Scientist: The surface this nanobody covers lies on the protein component of bacterial ribonuclease P, where exposed hydrophobic side chains on helices and strands sit among several lysines.

The target sequence is MVPAQNRLKGAKEIKLLFEKGRGAFGILCGIKYRKNNLKISRFAFVVGLKVSKSAVKRNTAKRRLREAVRKHIKETKPGLDVAIIAKQAIIEAKFDQIEKDVVGLFKKIGLL

The starting nanobody is EVQLVESGGGLVQAGGSLRLSCVASGISLEGSFNAWYRQPPGNERDWVATILDRITYYADSVKGRFTVSRDNAKNTLYLQMNSLEPEDTATYYCWDFYDDIWGQGTLVTVSS

Here is the predicted structure of the unmutated complex.
């Protein structure tokens, strides 16, 4: 699980990502991110209906994204709010592929 | 080829209404993550509204006046704009997150 302090929550904070955030895009997921004024980075995970109509598959994909981030959380730089949004291809992907896509995006935006 | 094409802009008096359309080809908008942005003359592009699955978000400046929606059968994203004000004057763009594609824009001019 992602540590509680690193969880992005609250409707206002998510709205700010849509309003002020930048995007970065991978094969299995994409991100919206913006600077925060905190000494930590925070993460939200989104798996929409376009990814799968199956709630079980969406919940599995969400858990796998959380785990990929959790494995690297201590290495992340502070100061970003990040929403990680799954793409359809994640459903058939292996965990190593998901992890590589997440790490690649984090490097692209300066979080790793 | 993947395309988003906006239409429905024009000249309207303050207090009036317009409905913008964004027709997608080459991708399906069903269940997608879509947004409307606008660029006022001489200014930066501003976020207007987002639709993700069935959840909608609005910029404070348009909340209560604008409604974003999607017609899956027509593969079309809509922005219903009511109670228009001169500060709503802008070129309006639609955007799809999953393919990171923008339309070419449709101009809305609101006269006082």
């Amino acid at each position: 699980m992602v540590p509680a302090q690193n969880r992005l929550k609250g409707a206002k904070e998510i709205k700010l990502l849509f309003e002020k955030g930048r995007g970065a895009f991978g094969i299995l997921c994409g991100i919206k991110y913006r600077k925060n004024n905190l000494k930590i980075s925070r993460f939200a995970f989104v798996v929409g209906l376009k990814v799968s109509k199956s709630a079980v598959k969406r919940n599995t994909a969400k858990r796998r994204l959380r785990e990929a981030v959790r494995k690297h959380i201590k290495e992340t730089k502070p100061g970003l709010d990040v929403a990680i949004i799954a793409k359809q291809a994640i459903i058939e992907a292996k965990f190593d592929q998901i992890e590589k896509d997440v790490v690649g995006l984090f490097k692209k935006i300066g979080l790793l | 080829e993947v395309q988003l094409v906006e239409s429905g802009g024009g000249l309207v008096q303050a207090g009036g209404s317009l409905r913008l359309s964004c027709v997608a080809s080459g991708i399906s908008l069903e269940g997608s993550f879509n947004a409307w942005y606008r660029q006022p003359p001489g200014n930066e592009r501003d976020w207007v509204a987002t639709i993700l699955d069935r959840i909608t978000y609005y910029a404070d400046s348009v909340k209560g006046r604008f409604t974003v929606s999607r017609d899956n059968a027509k593969n079309t994203l809509y922005l219903q704009m009511n109670s228009l004000e001169p500060e709503d004057t802008a070129t309006y763009y639609c955007w799809d997150f999953y393919d990171d594609i923008w339309g070419q824009g449709t101009l809305v001019t609101v006269s006082s």

Numbering runs sequentially along each chain, not by an antibody scheme. How does the binder sit?

Colleague: All structures and outcomes here are computed, not measured. The binder's CDR1 reaches target K50 and F18, CDR2 lies by F18 and L49, and CDR3 covers F25, I85 and K87. Framework residues meet the target helix carrying K15 and E19.

Scientist: The first candidate has S32G, Y57D and Y98D. Binder S32 grazes target K50, Y57 rests on F18, and Y98 lies against K50, I85 and K87. What happens?

Colleague: It is predicted to bind far more weakly, with no reliable placement. Acids might seem suited to a lysine-rich surface, but losing two aromatic rings probably costs more than charge returns.

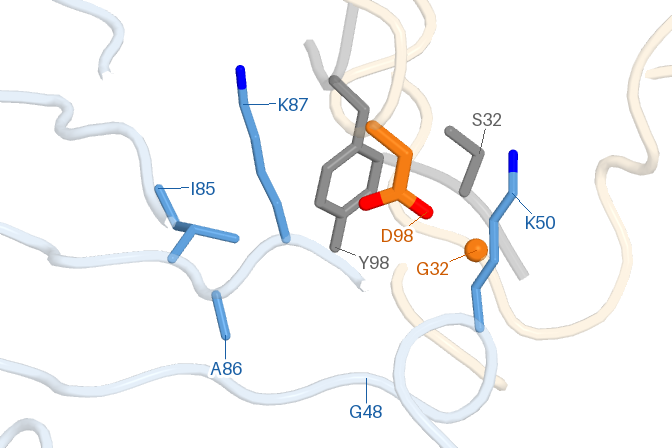
Y98D and S32G near target K50, I85 and K87, with old side chains gray, new ones orange and target residues blue. Each close-up shows one of several predicted models, with close polar atoms joined by dashes; a bond that most other predictions lack is treated as absent in the text.

Scientist: What about Y98D with S28T and D100T? The binder's S28 has a backbone hydrogen bond with target K50, and D100 touches F25.

Colleague: The modelled interaction gets much weaker, and its geometry is uncertain. Y98D is common to both candidates, making it a suspect, though it is not isolated.

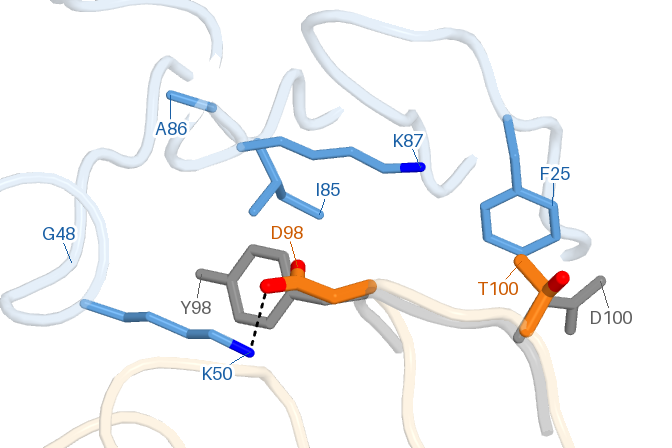
Y98D and D100T near target F25, K50, I85 and K87.

Scientist: And D53E alone? This CDR2 aspartate touches target G48 and L49 and hydrogen-bonds to the L49 backbone.

Colleague: That is expected to reduce affinity, and no clear binding mode emerges. The charge is unchanged, so the extra methylene may misplace the carboxylate.

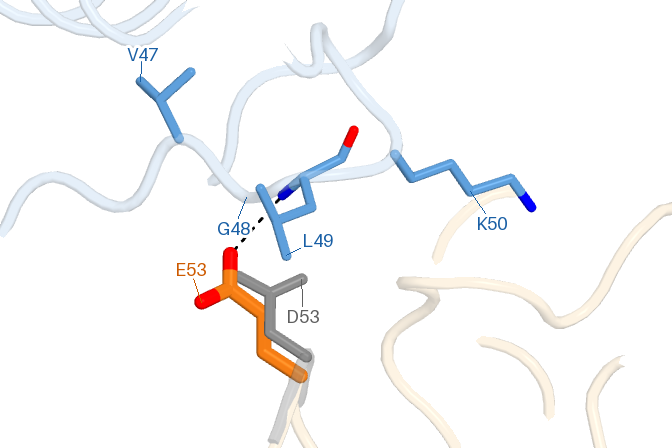
D53E beside target G48, L49 and K50.

Scientist: Next are F33Y, D99E and D100N. Binder F33 sits on target F18 and I85, D99 has no lasting contact, and D100 meets F25.

Colleague: Together they are predicted to be beneficial, and this becomes the working design. Y33 and N100 keep the same partners, E99 stays free, and binder T50 loses its packing with F18. These contacts do not explain the gain or single out one replacement.

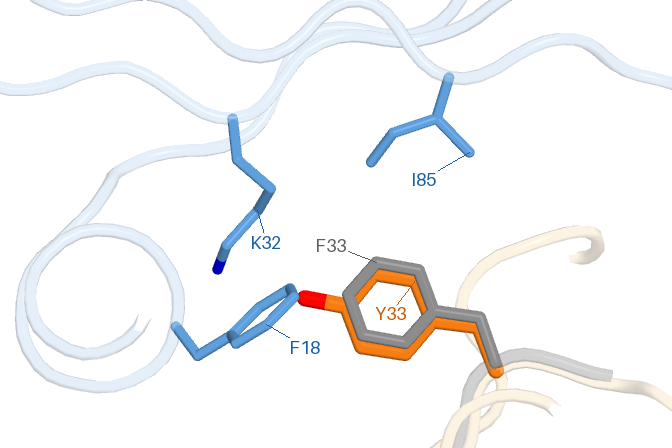
F33Y beside target F18, K32 and I85.

Scientist: What does G31D do on that background? The CDR1 glycine only brushes target K50.

Colleague: It is predicted to bind more tightly, so D31 joins the working design. The aspartate lies against target L49 and K50 and forms a salt bridge with K53. It probably helps by adding complementary charge without sacrificing an existing side chain.

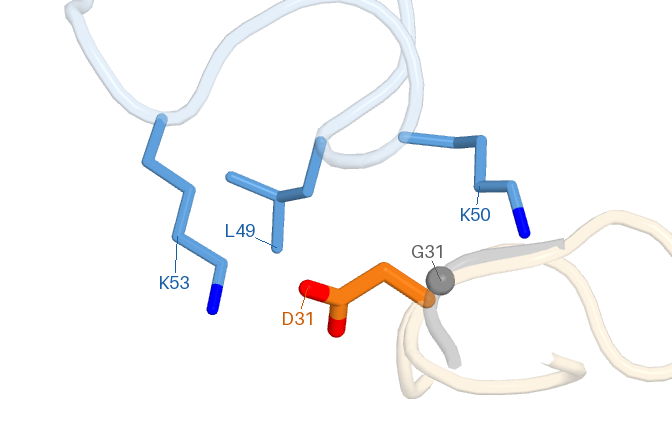
G31D beside target L49, K50 and K53.

Scientist: Now Y33W, Y57F and E99D? Binder Y33 touches target F18 and I85, Y57 touches F18, and E99 has no steady partner.

Colleague: They are predicted to destabilize the complex greatly. W33 keeps both contacts and adds target K32, F57 stays on F18, and D99 remains free. Binder K63 comes close to target K15, so repulsion may contribute, as may the bulk of tryptophan.

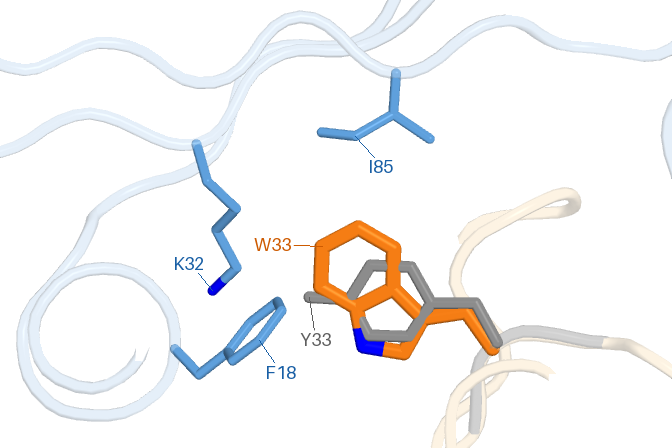
Y33W beside target F18, K32 and I85.

Scientist: Consider S28W, D31R and Y57F. The binder's S28 bonds through backbone to target K50, D31 pairs with K53, and Y57 leans on F18.

Colleague: Predicted affinity drops sharply, and the binder has no dependable position. Arginine puts positive charge beside two lysines in place of a salt bridge, a likely penalty, though the other replacements may contribute.

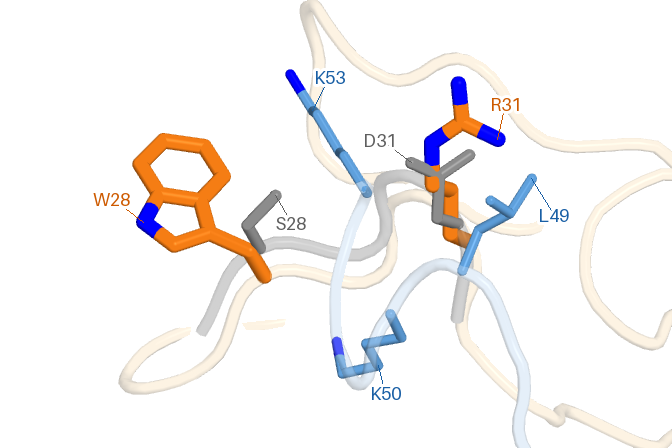
D31R and S28W near target L49, K50 and K53.

Scientist: How about S32G, L52F and Y57G? Binder S32 skims target K50, L52 just reaches F18 and V46, and Y57 rests on F18.

Colleague: The modelled interaction gets stronger, and all three enter the working design. F52 sits firmly on F18 and V46, G32 still skims K50, and G57 only grazes K15 and E19. Binder E30 gains a backbone hydrogen bond with K50, and Y33 bonds to the F18 backbone. Framework W47 trades K15 and F18 for K20, while D53 leaves G48. F52 plausibly takes over covering F18, but the credit is shared.

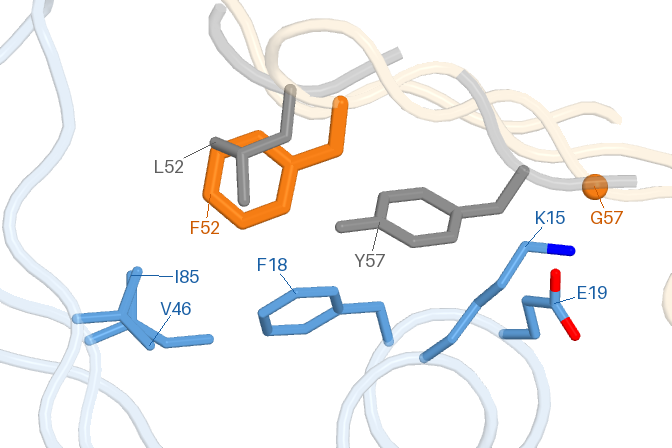
L52F and Y57G near target K15, F18, E19 and V46.

Scientist: Then E30R, G32I and T56I? Binder E30 has that bond with target K50, G32 lightly touches K50, and T56 grazes K15 and E19.

Colleague: These are predicted to be strongly deleterious, leaving the docking unresolved. Arginine may be repelled by the lysines, and a branched residue at 32 could crowd the loop.

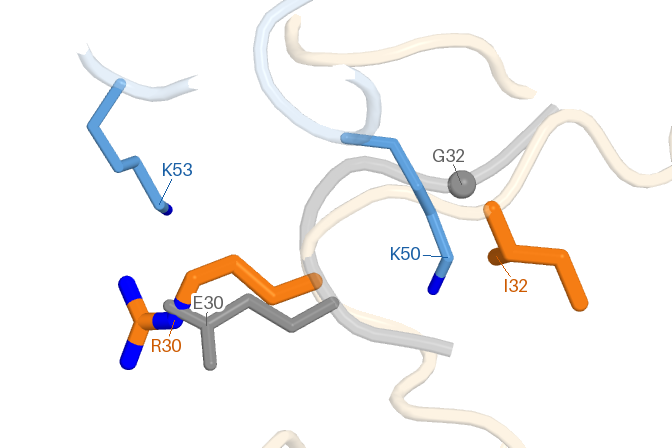
E30R and G32I overlaid on the earlier pose, near target K50 and K53.

Scientist: What about Y33K alone? Binder Y33 now contacts target F18, K32 and I85, besides bonding to the F18 backbone.

Colleague: It is expected to reduce affinity greatly, with no trustworthy arrangement. Lysine likely gives up the ring's fit while bringing like charge toward K32.

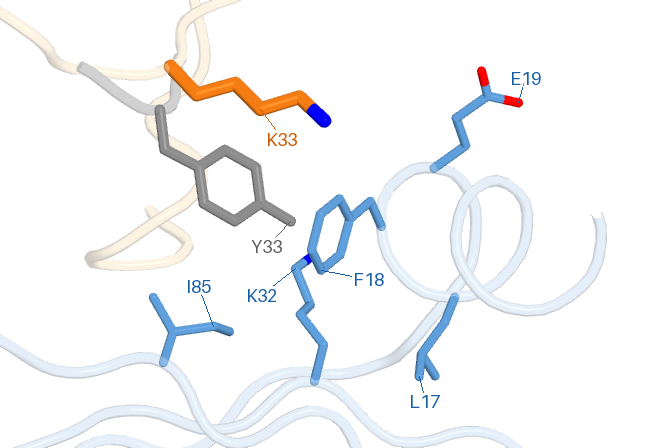
Y33K beside target F18, K32 and I85.

Scientist: And S28Q, Y33N and Y98Q? Binder S28 bonds to target K50, Y33 sits on F18, and Y98 lies along K50 and K87, with a backbone hydrogen bond to K87.

Colleague: This candidate is predicted to bind much more weakly and finds no definite orientation. Amides can hydrogen-bond, but probably cannot replace the broad faces of two tyrosines.

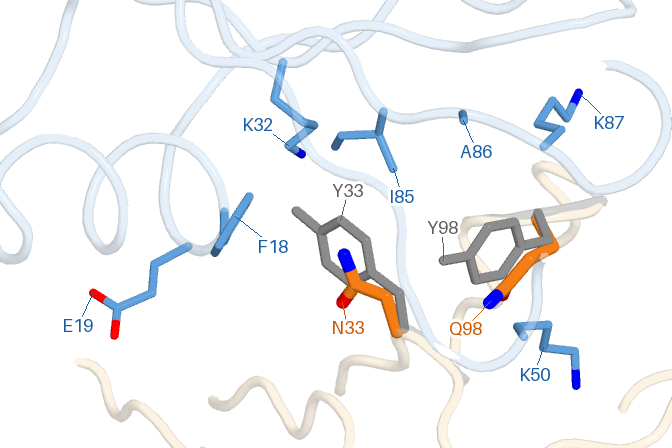
Y98Q and Y33N overlaid on the earlier pose, near target F18, K50 and K87.

Scientist: Suppose those same positions, with the same contacts, take S28Y, Y33E and Y98R?

Colleague: The modelled interaction becomes far weaker, and the placement is doubtful. Glutamate could pair with target K32 but likely suits F18 and I85 poorly, while arginine would face two lysines.

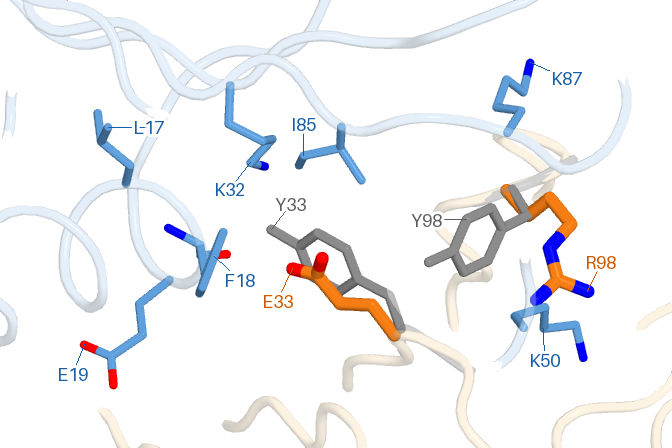
Y33E and Y98R overlaid on the earlier pose, near target F18, K32, K50 and K87.

Scientist: What of Y33W, I55G and Y98D? Alongside the tyrosines' contacts with target F18 and K87, binder I55 presses on K15 and F18.

Colleague: A large loss of affinity is expected, with no well-defined complex. Glycine removes hydrophobic cover from F18, and the other two replacements have already appeared in weaker candidates, so the cause is unclear.

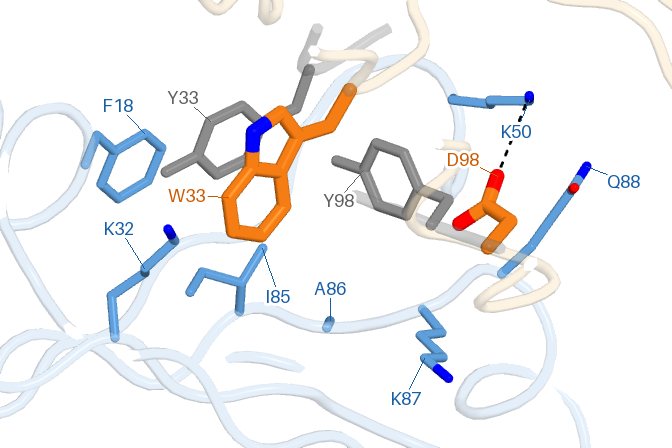
Y33W and Y98D near target F18, K32, K50 and K87.

Scientist: How does F97D fare? This CDR3 phenylalanine lies across target F25, G30, K32 and I85.

Colleague: It is predicted to destabilize the complex severely, and no convincing fit appears. Despite nearby K32, this patch is mostly nonpolar, and burying a carboxylate there is probably costly.

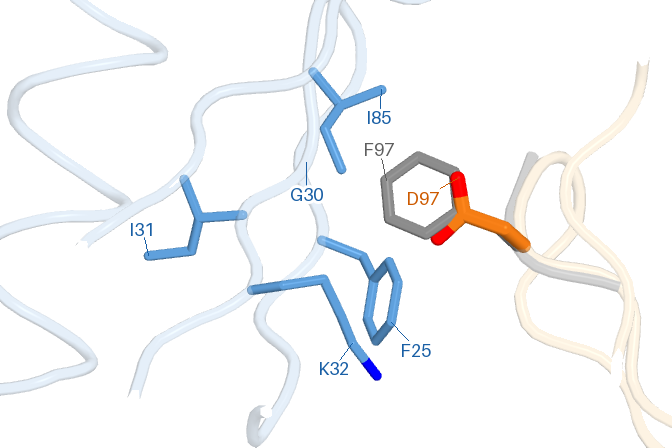
F97D beside target F25, G30, K32 and I85.

Scientist: Take Y33S, T50P and I55L. Binder Y33 rests on target F18, K32 and I85, T50 brushes F18 and E19, and I55 meets K15 and F18.

Colleague: The set is predicted to be highly deleterious, with the binding mode undetermined. Serine may leave a cavity, and proline could distort the strand leading into CDR2.

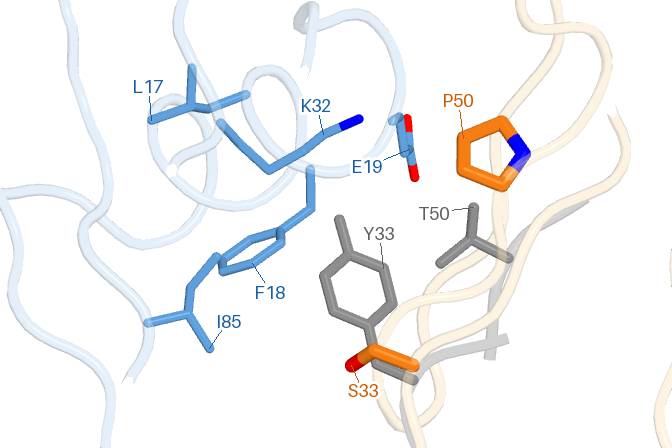
Y33S and T50P near target F18, E19 and I85.

Scientist: And F52I, where the binder's ring covers target F18 and V46?

Colleague: That is predicted to be neutral, and the working design keeps F52. Isoleucine holds F18 but not V46, and binder I55 loses its packing with K15. Hydrophobic contact with F18 seems to matter more here than aromaticity.

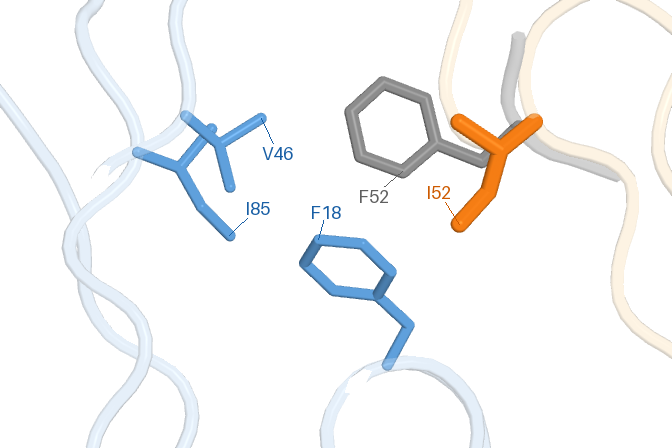
F52I beside target F18, V46 and I85.

Scientist: What about E30D, Y33F and F97M? Binder E30 bonds to target K50, Y33 to the F18 backbone, and F97 spans F25, G30, K32 and I85.

Colleague: Although conservative, they are predicted to weaken binding greatly and leave the geometry unsettled. Phenylalanine lacks the hydroxyl that presumably bonds to F18, and methionine lacks a flat ring. Either might matter, as might the shorter acid.

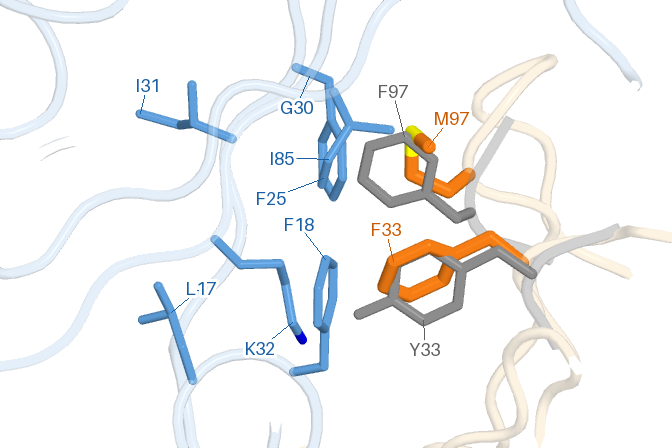
Y33F and F97M near target F18, F25, K32 and I85.

Scientist: What does W95D do? The binder's tryptophan lies against target F25.

Colleague: The modelled interaction gets much weaker. D95 has no persistent contact, and binder Y98 loses both its packing and its hydrogen bond with K87. The tryptophan may therefore brace CDR3 as well as cover F25.

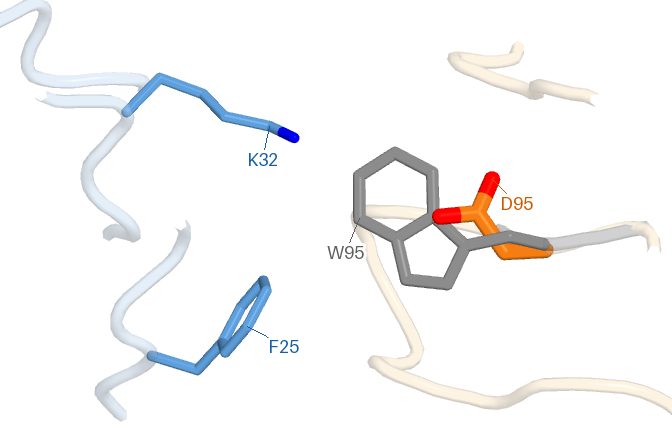
W95D near target F25 and K32.

Scientist: And F97M by itself, replacing the ring on target F25, G30, K32 and I85?

Colleague: It is predicted to bind far more weakly, without a credible placement. This replacement could thus account for the earlier loss alongside E30D and Y33F. Since aspartate also fares badly, the site appears to need the ring's shape, beyond hydrophobicity alone.

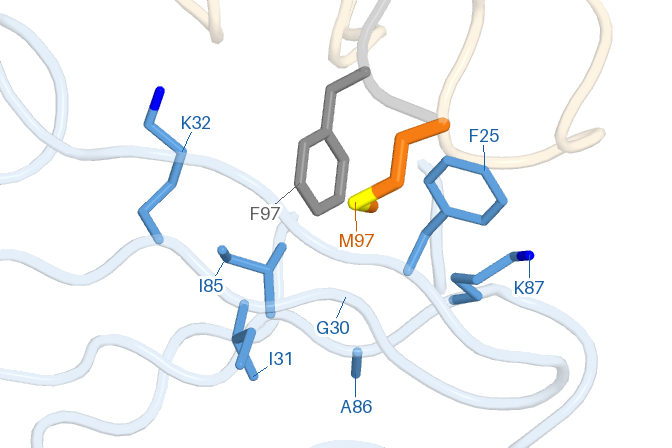
F97M beside target F25, G30, K32 and I85.

Scientist: Which design comes out best overall?

Colleague: The one carrying G31D, S32G, F33Y, L52F, Y57G, D99E and D100N. It is predicted to bind far more tightly than the starting nanobody, with a confidently modelled interface.

Its sequence is EVQLVESGGGLVQAGGSLRLSCVASGISLEDGYNAWYRQPPGNERDWVATIFDRITGYADSVKGRFTVSRDNAKNTLYLQMNSLEPEDTATYYCWDFYENIWGQGTLVTVSS

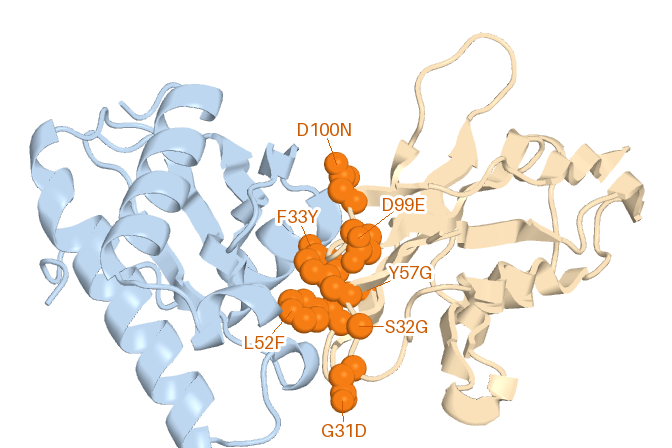
The final complex, with the target pale blue, the binder pale orange and side chains that differ from the start as orange spheres.

Scientist: So what does this target want from a binder?

Colleague: The predictions favor aromatic cover for its hydrophobic patches: binder W95 and F97 on target F25, and Y33 on F18 and I85. Binder position 52 accepts phenylalanine or isoleucine against F18, with I55 alongside. At the lysine-rich edge, they favor binder D31 pairing with target K53, backbone bonds from S28 and E30 to K50, and Y98 along K50 and K87, although Y98 is never replaced alone.

They disfavor trading those rings for charged or small polar residues, using methionine at 97, and lengthening D53. Positive charge facing the target's lysines also looks unfavorable. Acid appears most useful where it reaches a lysine without displacing an aromatic contact.